Designing a minibinder against CheW

The target is the chemotaxis protein CheW from Paenibacillus, and the starting design is a 64-residue minibinder with three helices. All structures and binding outcomes described here come from computational prediction, not from experiment.

Target sequence: MTPYLLFKLAGKPFAISFQEVEEIQNAKKGTPMPFSQPWHEGMITVRGSLHTVLNVRRMLDLSPLEQPEQDKMILLSRHKVAILAEEFADTLMVGEADIQENDGAQKFDPMVFPTLAASGESMIPLLDVDALLALSKAEA

Starting design: SMSVFKQVVMRLAREERRRARRRGEVPGEEDEEAVHRFITGDVLEEAMREAKRIRRERRRRRRR

The predicted pose of the binder on its target:
Amino acid sequence: MTPYLLFKLAGKPFAISFQEVEEIQNAKKGTPMPFSQPWHEGMITVRGSLHTVLNVRRMLDLSPLEQPEQDKMILLSRHKVAILAEEFADTLMVGEADIQENDGAQKFDPMVFPTLAASGESMIPLLDVDALLALSKAEA
Amino acid sequence: SMSVFKQVVMRLAREERRRARRRGEVPGEEDEEAVHRFITGDVLEEAMREAKRIRRERRRRRRR
């Protein structure tokens, strides 16, 4: 079974593999990016490395957070990218038997969340980091 | 290969599991998967604070 960290976007639960996470920090006000897309929140420096901050709520046309200074940032392990998240909950342990294809019935973009994992009576979208980053490069 | 943050997460999760074991809530056997189940939201919040503190202490010691 694989550990996934539960986080929220627009008050709804999502999950990211623990292996994709390098670190979690409180969100920082970043430097605006020239020629960026609406979901490029800004640039921050983490221990001397420049990171792009992505606002996944905007990428998925979800409600904006009223108090964005309360966001957390998930620093990704394979990329100089951070994504905003609202809060974290307990780890979800995911086995192959718990996974279903996301056919779009869950109101989230199946490209970025191609699979769902069962957690009790809920179905939790699983983030595909590579798909998210590919989408982030698309023109608005 | 693990960041300071992830090292702290795993240490705190092991501590949390040991407390559950003393309460009789889990078996004595321990592997990485068993420890991962104890990565809670509270563990993550504490690891954020502690990782920051550890990095500050390491920077101060290097400046000597």

At the binder's N-terminal end, S3 and K6 hydrogen bond to the target's backbone, F5 lies against target E23 and I24, and K6, V9 and M10 gather around target F18. In helix 2, E33, H36 and R37 meet target M93, with H36 also reaching P3 and F18. In the following loop, I39 rests on F18 and pairs its backbone with target T91, while T40 touches D90. Helix 3 sets L44 against target L5, I24 and F88, and M48 against I24, Q25, N26 and K72. Its E45 and R55 form salt bridges with target K72 and E23, respectively. Each variant is made from the reference, the best design so far, and compared with it.

1. With R55H, the predicted affinity of the binder for the target falls sharply. In helix 3, R55 bridges to target E23 and lies against target R47 despite their like charges. The shorter, mostly neutral histidine may be unable to replace that bridge, but the variant has no reliable pose, so the cause is uncertain. The starting design remains the reference.

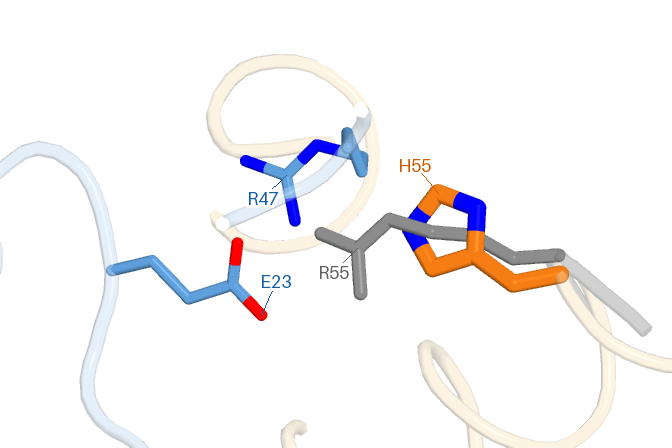
R55H near target E23 and R47, with the variant laid onto the earlier pose, the old side chain gray, the new one orange and target residues blue. Here and below, any dashes link polar atoms that lie close in one sampled model; the text follows the consensus of the predictions, so the two can differ.

2. One would expect the E45D variant to bind about as tightly as the reference. Aspartate keeps the negative charge but is one carbon shorter, and the salt bridge to target K72 dwindles to a glancing contact. That bridge seems to contribute little here. The swap is not kept.

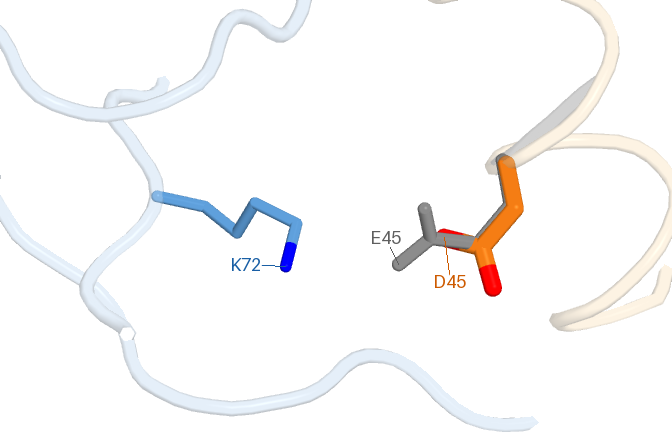
E45D beside target K72.

3. In silico, E15Q, H36Y, T40S and M48I together should raise affinity. Position 15 in helix 1 has no lasting contact before or after. Y36 offers a larger aromatic ring to the same target residues, P3, F18 and M93, which plausibly suits their nonpolar side chains. S40 only grazes target A89 and D90. The branched I48 keeps target I24, Q25 and K72 but gives up N26, and binder L44 loses target L5. No single swap can be credited, and all four enter the new reference.

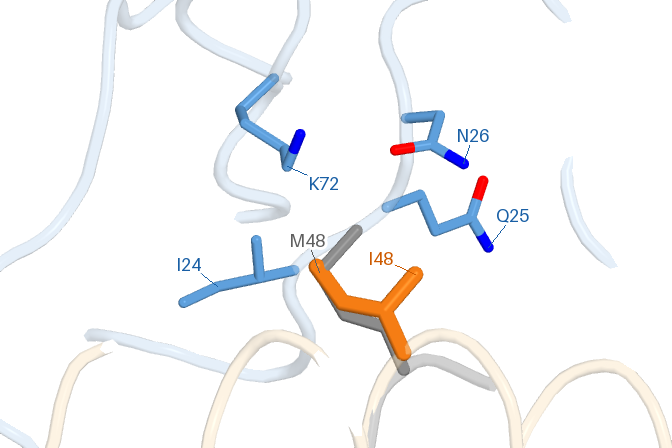
M48I with target I24, Q25, N26 and K72.

4. The predicted affinity conferred by R55H, now made in this new background, exceeds that of the reference. Histidine gives up the bridge to target E23 but hydrogen bonds to target R47 and rests against it, presumably relieving the repulsion between arginines. Binder L44 meanwhile trades target I24 for L5. The contacts do not reveal why the same swap fared so poorly in variant 1, but its effect evidently depends on the rest of the binder. This variant becomes the reference.

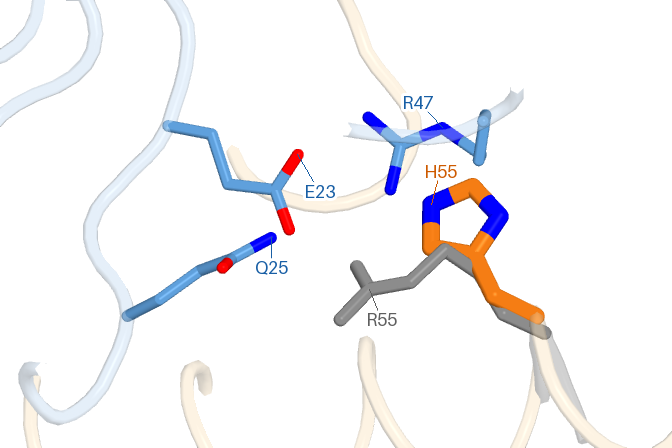
R55H with target E23, Q25 and R47.

5. With L44H, predicted affinity drops steeply. Leucine in helix 3 sits on the hydrophobic patch formed by target L5 and F88. Histidine instead meets target L50 in a shifted pose, and binder K6 loses its contact with the side of target E22. A polar ring probably suits that patch poorly, and L44 is retained.

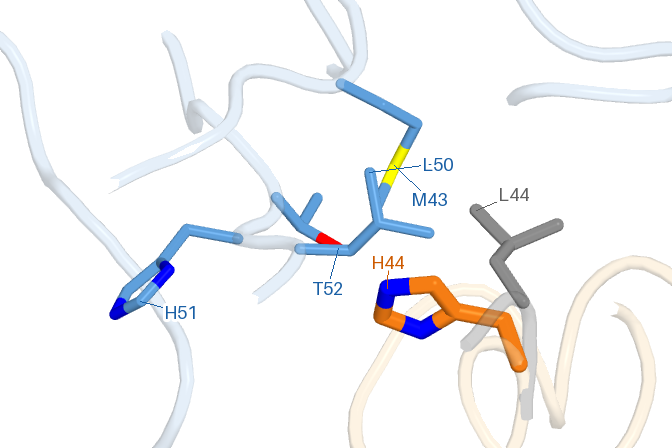
L44H with target M43, L50, H51 and T52, the old binder laid onto the new pose.

6. One would expect the variant carrying E33L, R37F, I39V and A51G to bind far more weakly than the reference. L33 and F37 still meet target M93, but position 33 loses M1. The smaller V39 keeps its backbone bonds to target T91 yet no longer reaches F18. G51 loses a faint contact with target E23, and glycine may also loosen helix 3. Binder G41 gains a backbone bond to target A89, while K6, L44 and I48 each lose some packing. The blame cannot be assigned to one swap, and none is kept.

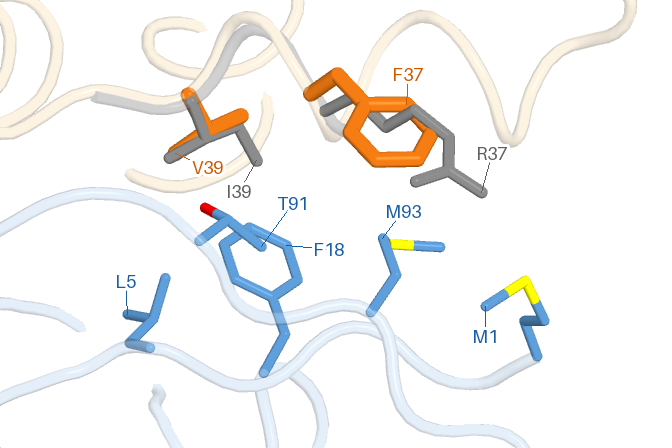
I39V and R37F with target M1, L5, F18, T91 and M93.

7. In silico, L44I should leave affinity essentially unchanged. Isoleucine keeps target F88 and touches I24 in place of L5. Set beside the histidine result, this suggests that the patch needs a hydrophobic side chain but tolerates some change of shape. The reference keeps leucine.

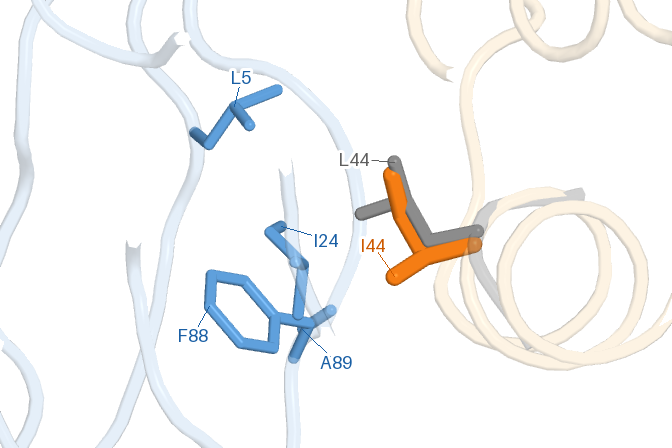
L44I with target L5, I24, F88 and A89.

8. The predicted affinity conferred by K6M, M10L, L44I and H55S trails that of the reference. Methionine cannot reproduce the hydrogen bonds from K6 to the backbone of target F18 and V21. L10 leaves F18, and the small S55 no longer engages target R47. Binder V9 also loses F18, and E33 and Y36 lose M93. I44 touches target L5, I24 and F88 and is harmless alone, so the other swaps are the likelier cause. The variant is set aside.

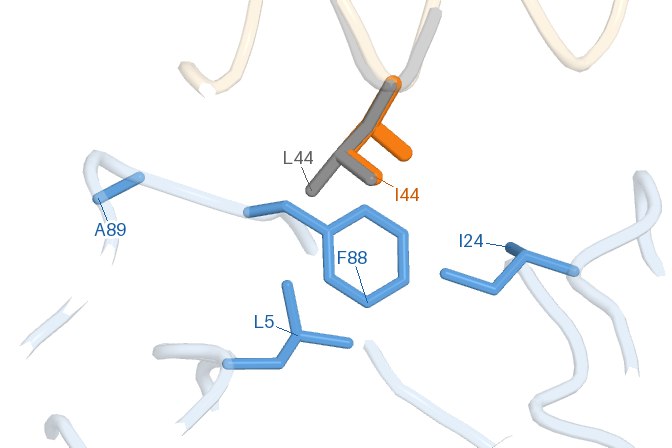
L44I, one swap of this variant, with target L5, I24, F88 and A89.

9. With R62G, predicted affinity stays about where it was. Position 62, near the end of helix 3, has no persistent target contact as either residue. Binder L44 exchanges target L5 for I24, apparently without consequence. The reference is unchanged.

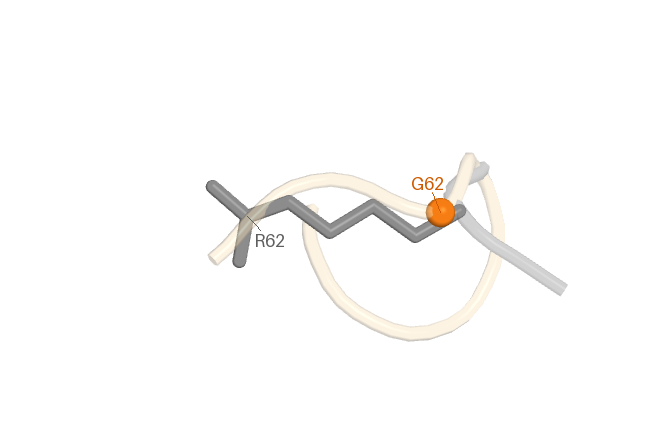
R62G, with no target residue close enough to draw.

10. One would expect the variant with Y36H, E45D, R49E and H55R to bind more weakly than the reference. H36 meets the same partners as tyrosine, D45 forms the bridge to target K72 this time, and E49 merely brushes target N26. R55 recovers its bridge to target E23 but again brings a positive charge close to R47. That reversal undoes the swap that helped in variant 4 and probably contributes, though the others may too. None is carried forward.

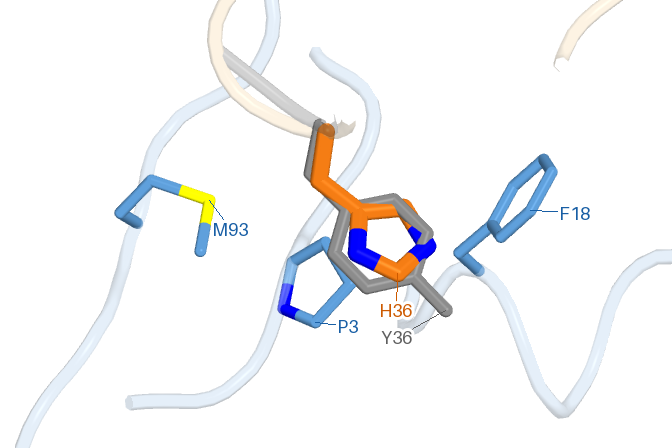
Y36H with target P3, F18 and M93.

11. In silico, F5H, R37Y, E45Q and I48R should greatly lower affinity. No dependable pose emerges, so only the old contacts offer clues. F5 and I48 both cover target I24, and both become polar. Q45 removes the charge paired with target K72, which R48 might also repel, and Y37 replaces a residue lying on target M93. Any of these could matter, and the reference stands.

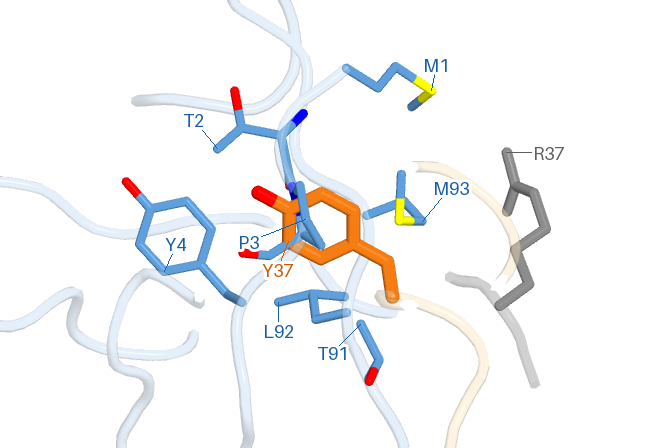
R37Y with target M1, T2, P3, Y4, T91, L92 and M93, the variant laid onto the earlier pose.

12. The predicted affinity conferred by S3N, M10K, I48V and A51K falls far short of the reference. N3 adds a hydrogen bond to target E22, but K10 abandons F18, and the smaller V48 retains only I24. K51 bridges to target E23 while placing a positive charge near R47, against which binder H55 no longer packs. The new polar bonds apparently do not repay the lost packing and possible repulsion. The swaps are discarded.

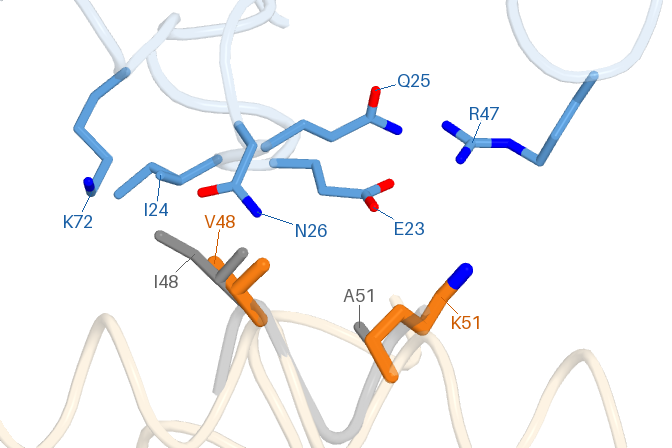
I48V and A51K with target E23, I24, Q25, N26, R47 and K72.

13. With Q15E, S40T, E45D and R49E, predicted affinity declines sharply. Positions 15 and 49 stay clear of the target, T40 skims A89 and D90 as serine did, and D45 bridges to K72. Nevertheless the pose shifts, with binder V9 and M10 leaving target F18 and S3 losing its packing on E22. The local contacts do not explain this, although the binder's more negative net charge may play a part. The reference holds.

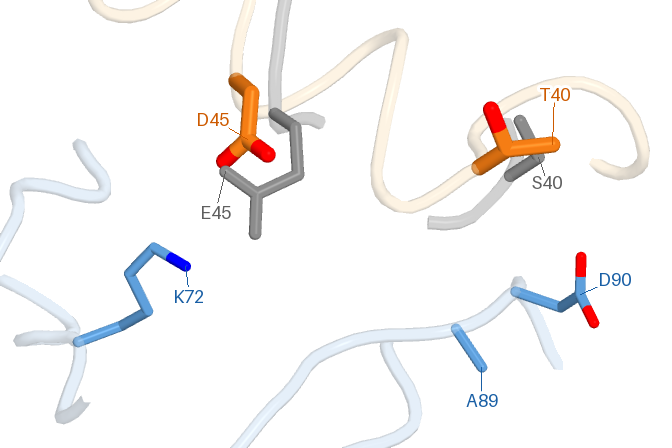
S40T and E45D with target K72, A89 and D90.

14. One would expect the R49V variant to bind about as well as the reference. Neither side chain at this helix 3 position makes steady contact with the target, so its charge alone seems dispensable. The swap is not adopted.

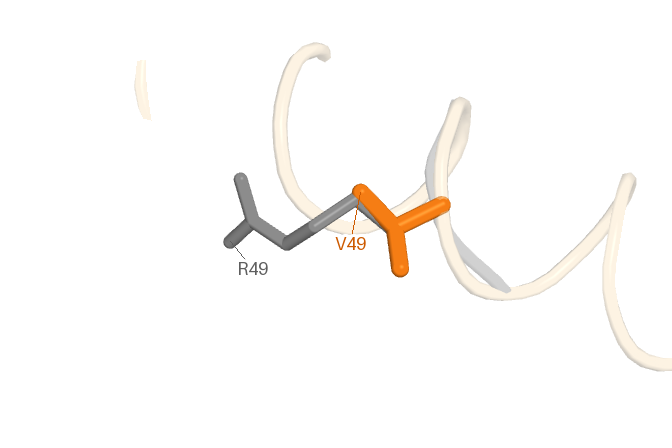
R49V, with no target residue near enough to show.

15. In silico, R63L should make little difference to affinity. Both arginine and leucine at this position in the tail of helix 3 lie away from the interface. R63 stays.

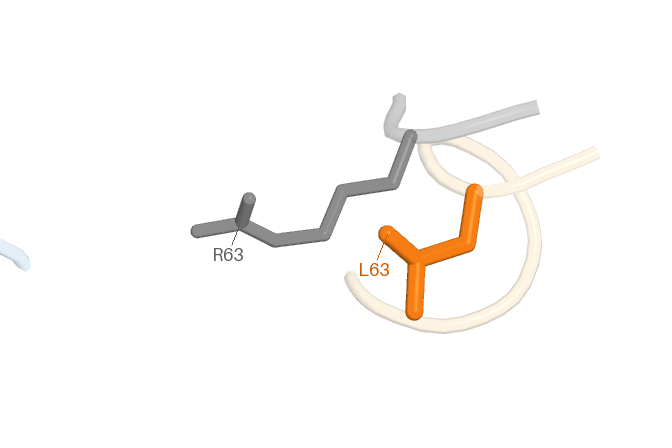
R63L, with no target residue within drawing range.

16. The predicted affinity conferred by Y36K, G41F, E45V and A51I lies far below that of the reference. K36 loses target P3, F18 and M93. At the start of helix 3, G41 only skirts target F88, A89 and D90, whereas the bulky F41 spreads over I24, Q25, K72 and F88 in a shifted pose. V45 trades the K72 bridge for contact with I24, and I51 makes no lasting contact. Binder K6 and M10 also lose interactions with target F18. The new packing may thus come at the cost of the original fit, and the variant is dropped.

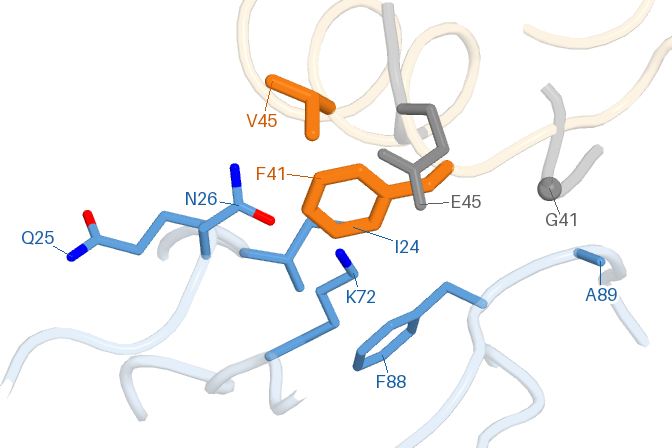
G41F and E45V with target I24, Q25, N26, K72, F88 and A89.

The best design overall is variant 4, which carries E15Q, H36Y, T40S, M48I and R55H. It is predicted to bind more tightly than the starting design, with a confidently modelled interface.

Final design: SMSVFKQVVMRLARQERRRARRRGEVPGEEDEEAVYRFISGDVLEEAIREAKRIHRERRRRRRR

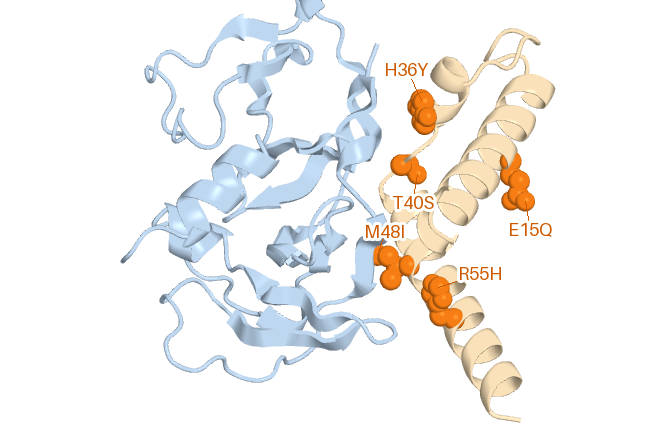
The whole final complex, with the target pale blue, the binder pale orange and side chains that differ from the start as orange spheres.

The predictions favor a binder that covers the target's exposed hydrophobic residues. Target F18 is best surrounded by nonpolar side chains at binder positions 9, 10 and 39, with an aromatic ring at 36 that also reaches P3 and M93. The patch of target L5, I24 and F88 takes leucine or isoleucine at 44, flanked by F5 and I48. Around these, the preferred design keeps hydrogen bonds from S3 and K6 to the target backbone, backbone pairing between I39 and target T91, and an acid at 45 facing K72. Beside target R47, histidine at 55 is favored over arginine, but only once the earlier swaps are present. Binder positions 49, 62 and 63 tolerate the single swaps tried.

The clearest thing to avoid is a polar ring at 44. Evidence from combined swaps also argues, less directly, against thinning the packing on target F18 or I24, adding positive charge near target R47, and putting bulk at binder position 41.